The starting design was a 120-residue nanobody directed at the probable chaperone-like protein YdbL of Escherichia coli.

Target sequence: LTLDEARTQGRVGETFYGYLVALKTDAETEKLVADINAERKASYQQLAKQNNVSVDDIAKLAGQKLVARAKPGEYVQGINGKWVRKF

Starting nanobody: EVQLVESGGGLVQPGGSLTLSCAASGSDLSLFDMAWYRQAPGKKRELVAEIYVFGDTDYMDSVKGRFTISRDNAKNSVYLQMNSLRAEDTAVYYCAATNVLSKNPEYDHWGQGTLVTVSS

A model of the two together, with the target as the first chain:
Amino acid sequence: LTLDEARTQGRVGETFYGYLVALKTDAETEKLVADINAERKASYQQLAKQNNVSVDDIAKLAGQKLVARAKPGEYVQGINGKWVRKF
Amino acid sequence: EVQLVESGGGLVQPGGSLTLSCAASGSDLSLFDMAWYRQAPGKKRELVAEIYVFGDTDYMDSVKGRFTISRDNAKNSVYLQMNSLRAEDTAVYYCAATNVLSKNPEYDHWGQGTLVTVSS
């Protein structure tokens, strides 16, 4: 399972906090999300150290961009925390 | 200020392959989200592929499975491997970047472009 496949199939969604969320409970989806989020967290930690900012701040900046750049048909976290499918 | 220079464009037959390169100077690319855009004559510029600082990639639907974006921070470069090329892939290809710390999701640093022509 690739991230592109998971996004297209509606199995994952982007948050404003810079981390992916599994929208399905199958083991393949949960493993993909865990693996990607571990890599993201490591990158956020490195960037936070390099730029003397908090990990949460870097992750939120990334999350804003991920949500803004999501393509039609992909899921993002919307108003009130509900999942919204992009047009 | 980061400066971006694309190379690797040219004439290729349908079904062929081509690798585009984007060399950066003036800044460390490891601090930038990177993308390839393309613009065919008379068409709007469109996002082809992007790669985030944390390694995630994304592709426009029509190139998925055919194109691969990658980066090599040691060479301060970004690449687009284009396989199974089609006539519709004919365009000027632009490398684009934005600093990871920018709040603006739009790419604000651009190269001059490299022409790819897919023709028999």

Numbering runs sequentially along each chain, not by an antibody scheme. Every structure and binding outcome here came from computation rather than experiment.

The nanobody sat against a largely helical surface. In CDR2, F54 lay against target R40, Y44 and L66, while D56 formed a salt bridge with target R40, and D58 with target R7 and K71. D33 in CDR1 paired with target R69. CDR3 rested on target L47, N51 and L61 and made backbone hydrogen bonds with K65 and R69.

## Round 1: positions 54 and 58

For the variant with F54→K and D58→E, predicted affinity fell relative to the starting baseline. No reliable pose emerged. Lysine may have been repelled by target R40 where phenylalanine had packed, although the substitutions were not tested separately.

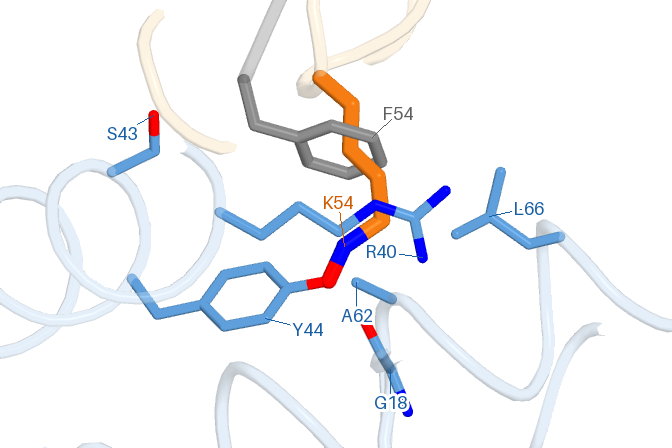
F54→K near target R40, Y44 and L66, with the old side chain gray, the new one orange and target residues blue. These views use one predicted model apiece and draw its polar contacts as dashes; the text counts only contacts that most of the models share.

## Round 2: positions 33, 58 and 102

The mutant with D33→Y, D58→R and S102→F was expected to bind less avidly than the baseline. Its placement was uncertain, but removing two acids that had paired with target R69, R7 and K71 plausibly spoiled the charge match.

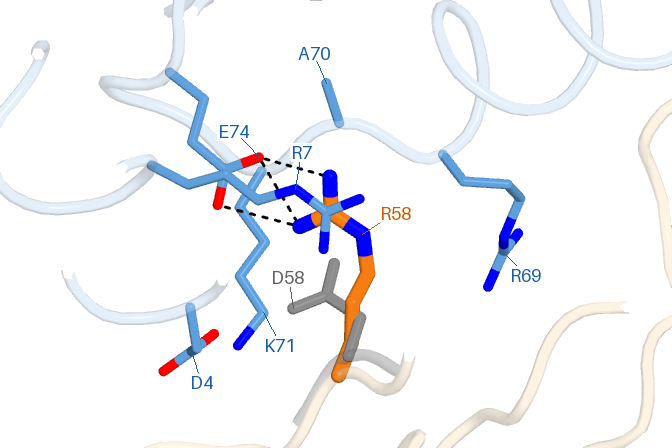
D58→R near target D4, R7, K71 and E74.

## Round 3: positions 52 and 56

For the binder carrying Y52→F and D56→E, modelled association was slightly favored over the baseline. F52 kept contact with target L66 but not R69, which paired with binder E50. The longer E56 retained the bridge to target R40 and, in this model, avoided target E14, perhaps easing repulsion. Both substitutions were carried forward.

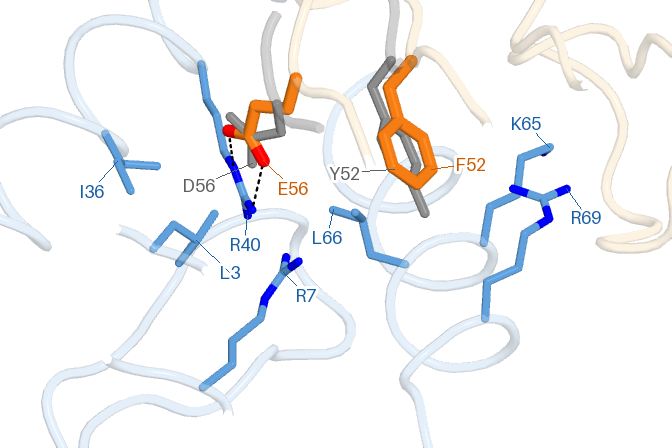
Y52→F and D56→E with target L3, R40, L66 and R69.

## Round 4: position 103

K103→E likely made the nanobody a tighter binder than the baseline, by prediction, and was kept. Lysine had only grazed target L61 and Q64, whereas glutamate settled against L61. No new salt bridge appeared, so the charge reversal may simply have suited a site rich in basic residues.

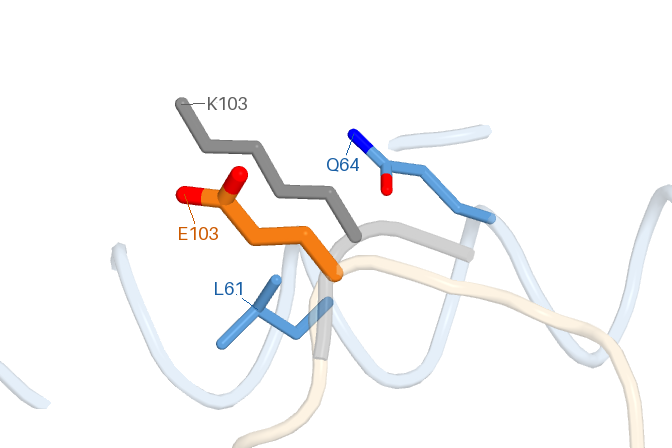
K103→E beside target L61 and Q64.

## Round 5: position 31

For L31→W, the model expected binding to fall below the baseline. The larger CDR1 side chain kept contact with target L47 and reached Q50, but a salt bridge between framework K64 and target D4 disappeared. Accommodating the ring may have shifted the binder.

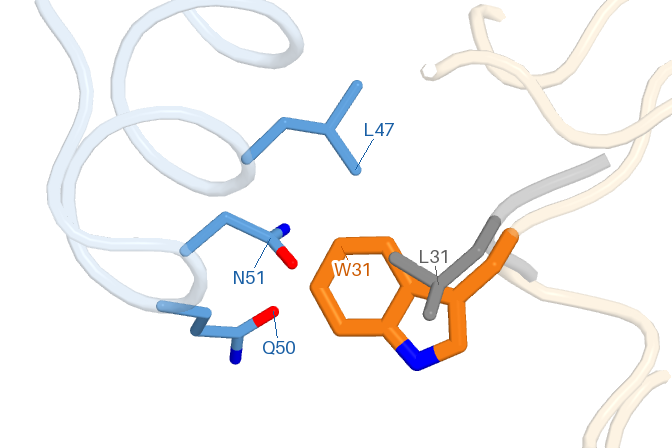
L31→W beside target L47, Q50 and N51.

## Round 6: positions 33, 53 and 100

For the variant with D33→V, V53→W and V100→L, computed affinity dropped relative to the baseline. W53 spread over target Y44, L47 and A62, and L100 over I58, L61 and A62. However, target R69 lost its salt bridge to binder position 33 and its backbone hydrogen bond with binder P105. The added packing apparently could not compensate.

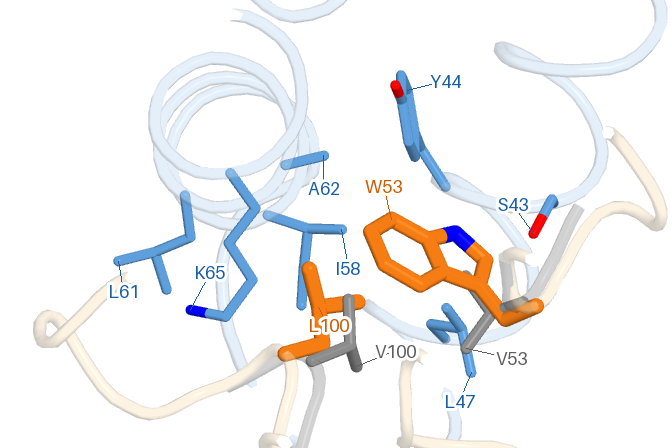
V53→W and V100→L among target Y44, L47, I58, L61 and A62.

## Round 7: positions 99 and 107

The mutant with N99→Q and Y107→T was predicted to bind less avidly than the baseline. In CDR3, N99 had brushed target K65 and Y107 had lain against target R69. The variant could not be placed with confidence, leaving the cause unresolved.

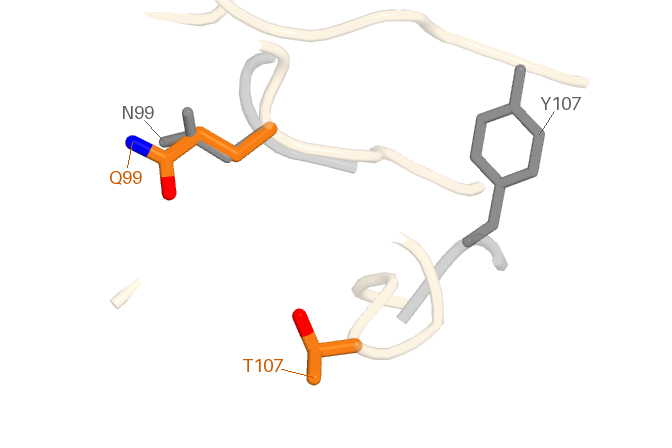
N99→Q and Y107→T, with the old binder overlaid on the new pose and no target residue near enough to draw.

## Round 8: position 98

For the binder carrying T98→Q, modelled association was on par with the baseline, which was retained. Threonine had packed against target K65, while glutamine only skimmed K65 and R69. Binder D33 gained a bridge to K65 as binder S102 lost its backbone bond there, possibly an even exchange.

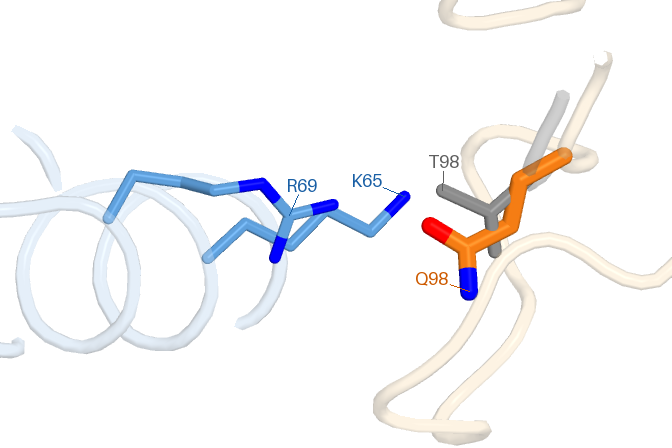
T98→Q near target K65 and R69.

## Round 9: positions 31 and 107

L31→T with Y107→E was predicted to leave binding neither tighter nor looser, and the baseline stood. T31 scarcely reached target L47, and E107 gave up the tyrosine's contact with target R69. A new bridge from binder D33 to target K65 may have offset these losses.

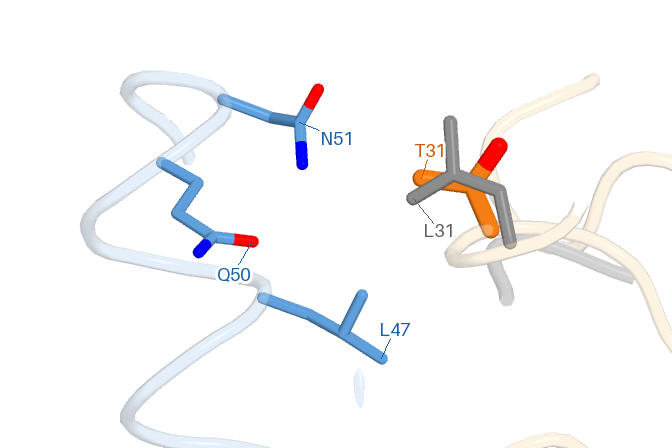
L31→T near target L47, Q50 and N51.

## Round 10: positions 54 and 59

For F54→E with Y59→N, the model expected binding to fall far below the baseline. No dependable pose was found. Y59 had met target K71 through a backbone bond, whereas F54 had packed against target R40, Y44 and L66. As in round 1, a charge may have been a poor replacement for that ring.

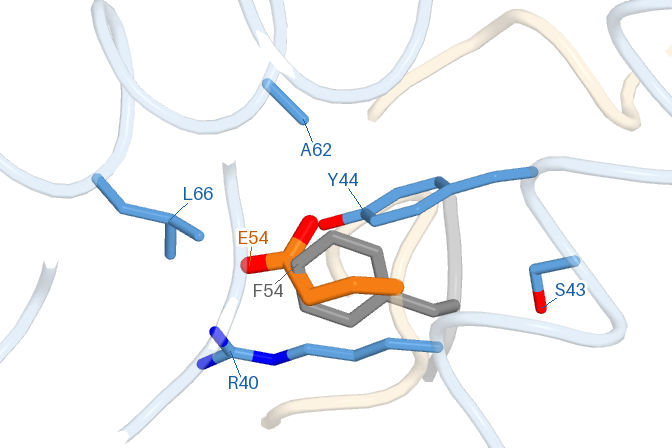
F54→E near target R40, Y44 and L66.

## Round 11: positions 54 and 58

For the variant with F54→W and D58→E, predicted affinity stayed about level, and the baseline was unchanged. W54 packed against target Y44, A62 and L66, while E58 bridged to target R7 instead of K71. Round 1 had also included E58, albeit on an earlier baseline, which suggested that lysine had been the liability there.

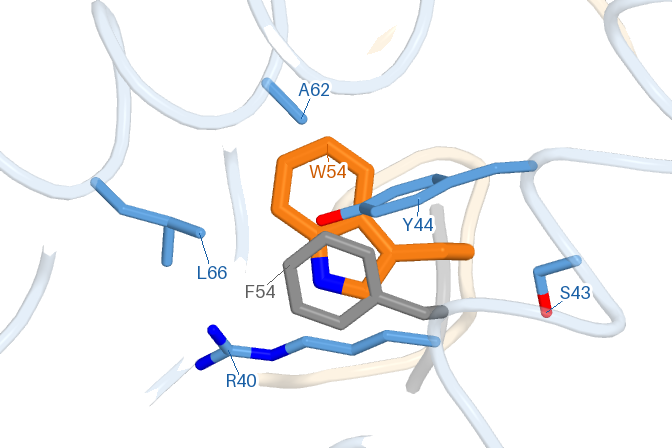
F54→W among target S43, Y44, A62 and L66.

## Round 12: positions 52, 58 and 99

The mutant with F52→Y, D58→N and N99→S was expected to bind far more avidly, and it became the baseline. Neutral N58 traded the bridge to target K71 for a hydrogen bond to R7, removing a negative charge near target D4 and E74. The restored Y52 still lay on target L66 and R69, and S99 still only brushed target K65. Relief of repulsion was a plausible explanation, but no substitution was isolated.

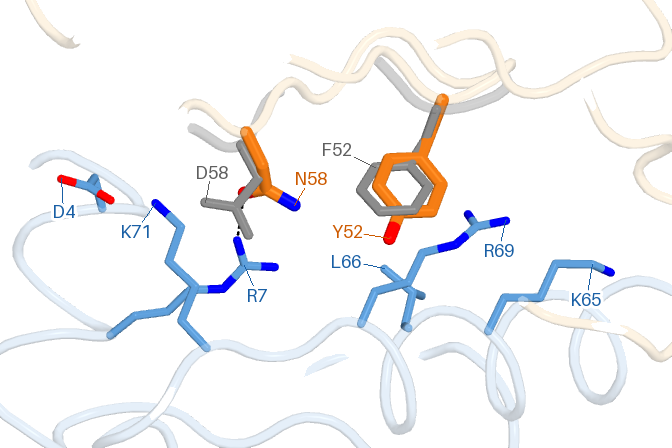
D58→N and F52→Y with target D4, R7, L66, R69 and K71.

## Round 13: positions 50 and 102

For the binder carrying E50→S and S102→Y, computed association was strongly disfavored relative to the baseline. S50 lost a faint contact with target R69, and Y102 kept the backbone bond to target K65. These local changes explained little, though the lost acid may have mattered, as may the withdrawal of binder V100 from target L47 and K65.

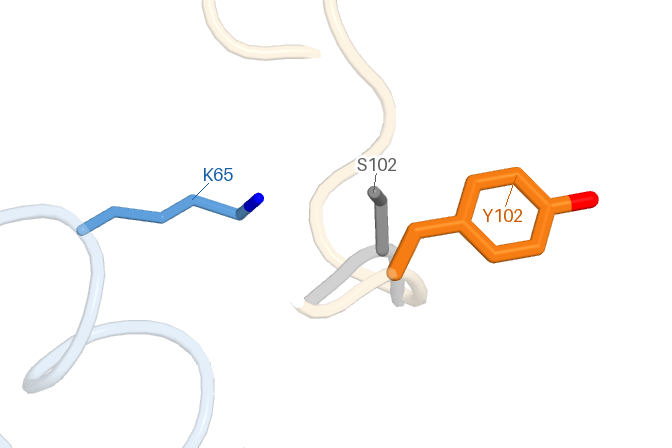
S102→Y beside target K65.

## Round 14: positions 98 and 105

T98→D with P105→V likely made a tighter binder than the baseline, according to the model, and both were kept. Where threonine had hardly reached target R69, D98 formed salt bridges with both K65 and R69. V105 preserved the proline's contacts and added target Q64. Charge pairing and broader packing could each have contributed.

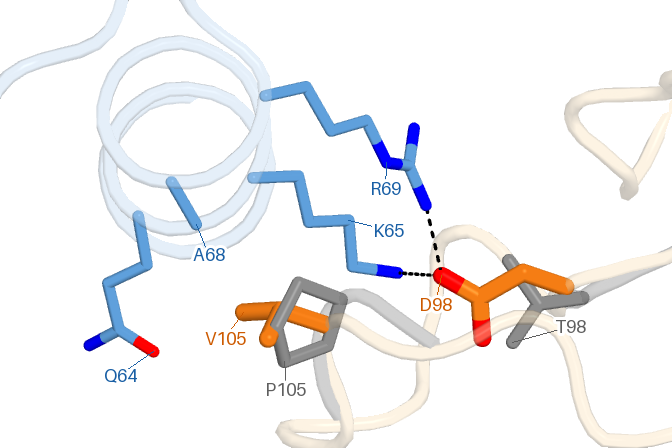
T98→D and P105→V with target Q64, K65, A68 and R69.

## Round 15: positions 33, 53 and 98

For D33→Q, V53→M and D98→Y together, the model expected binding to fall sharply from the baseline. M53 packed against target S43, Y44 and L47, but the bridges from the two aspartates to target K65 and R69 vanished. Although binder E50 picked up R69, extra packing again seemed a poor trade for charge pairs.

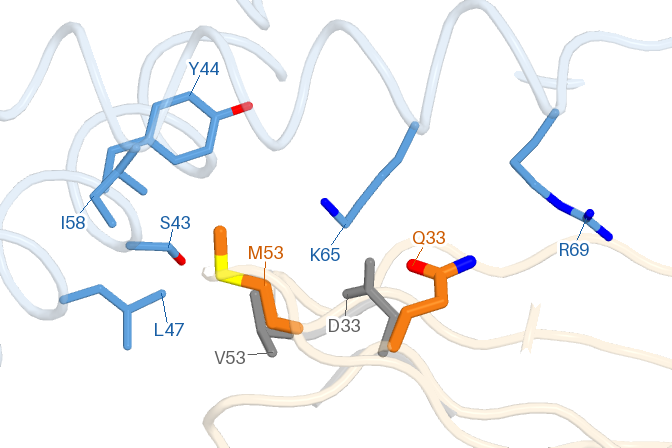
V53→M and D33→Q with target S43, Y44, L47, K65 and R69.

## Round 16: positions 54, 99 and 102

For the variant with F54→Y, S99→W and S102→Q, predicted affinity fell far below the baseline. Y54 kept the same packing partners, and W99 and Q102 kept their backbone bonds to target K65, so the direct contacts did not explain the drop. Elsewhere, links to target R7, D4 and L47 were lost, perhaps because the added bulk displaced the binder.

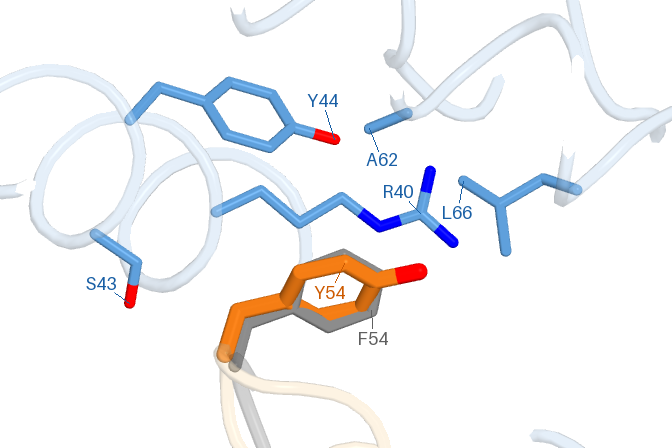
F54→Y among target R40, Y44 and L66.

## The resulting interface

The best design came from round 14 and carried D56→E, D58→N, T98→D, N99→S, K103→E and P105→V. Its interface was modelled with confidence, and its predicted binding was far better than that of the starting nanobody.

Final sequence: EVQLVESGGGLVQPGGSLTLSCAASGSDLSLFDMAWYRQAPGKKRELVAEIYVFGETNYMDSVKGRFTISRDNAKNSVYLQMNSLRAEDTAVYYCAADSVLSENVEYDHWGQGTLVTVSS

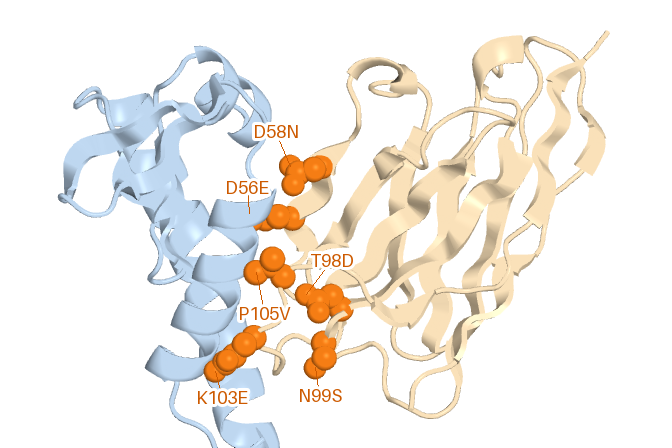
The whole final complex, with the target pale blue, the binder pale orange and side chains that differ from the start as orange spheres.

The predictions favored acids at binder positions 33 and 98, facing the target's K65 and R69 patch, and at 56, facing its R40 and R7. Glutamate was preferred to lysine at 103, the only gain traced to a single substitution. Position 58 faced mixed charges, and neutral asparagine appeared to suit it. Packing came from aromatic rings at 52 and 54 around target L66, with phenylalanine or tryptophan accepted at 54, and from compact valines at 100 and 105. Serines at 99 and 102 sufficed for backbone bonds to target K65.

The predictions disfavored designs with a charge at binder position 54, without the acid at 33, with tryptophan at 31, or with larger side chains at 99 and 102, though most of this evidence came from combined substitutions. Added hydrophobic bulk did not rescue variants that gave up their aspartate bridges to the target's basic patch.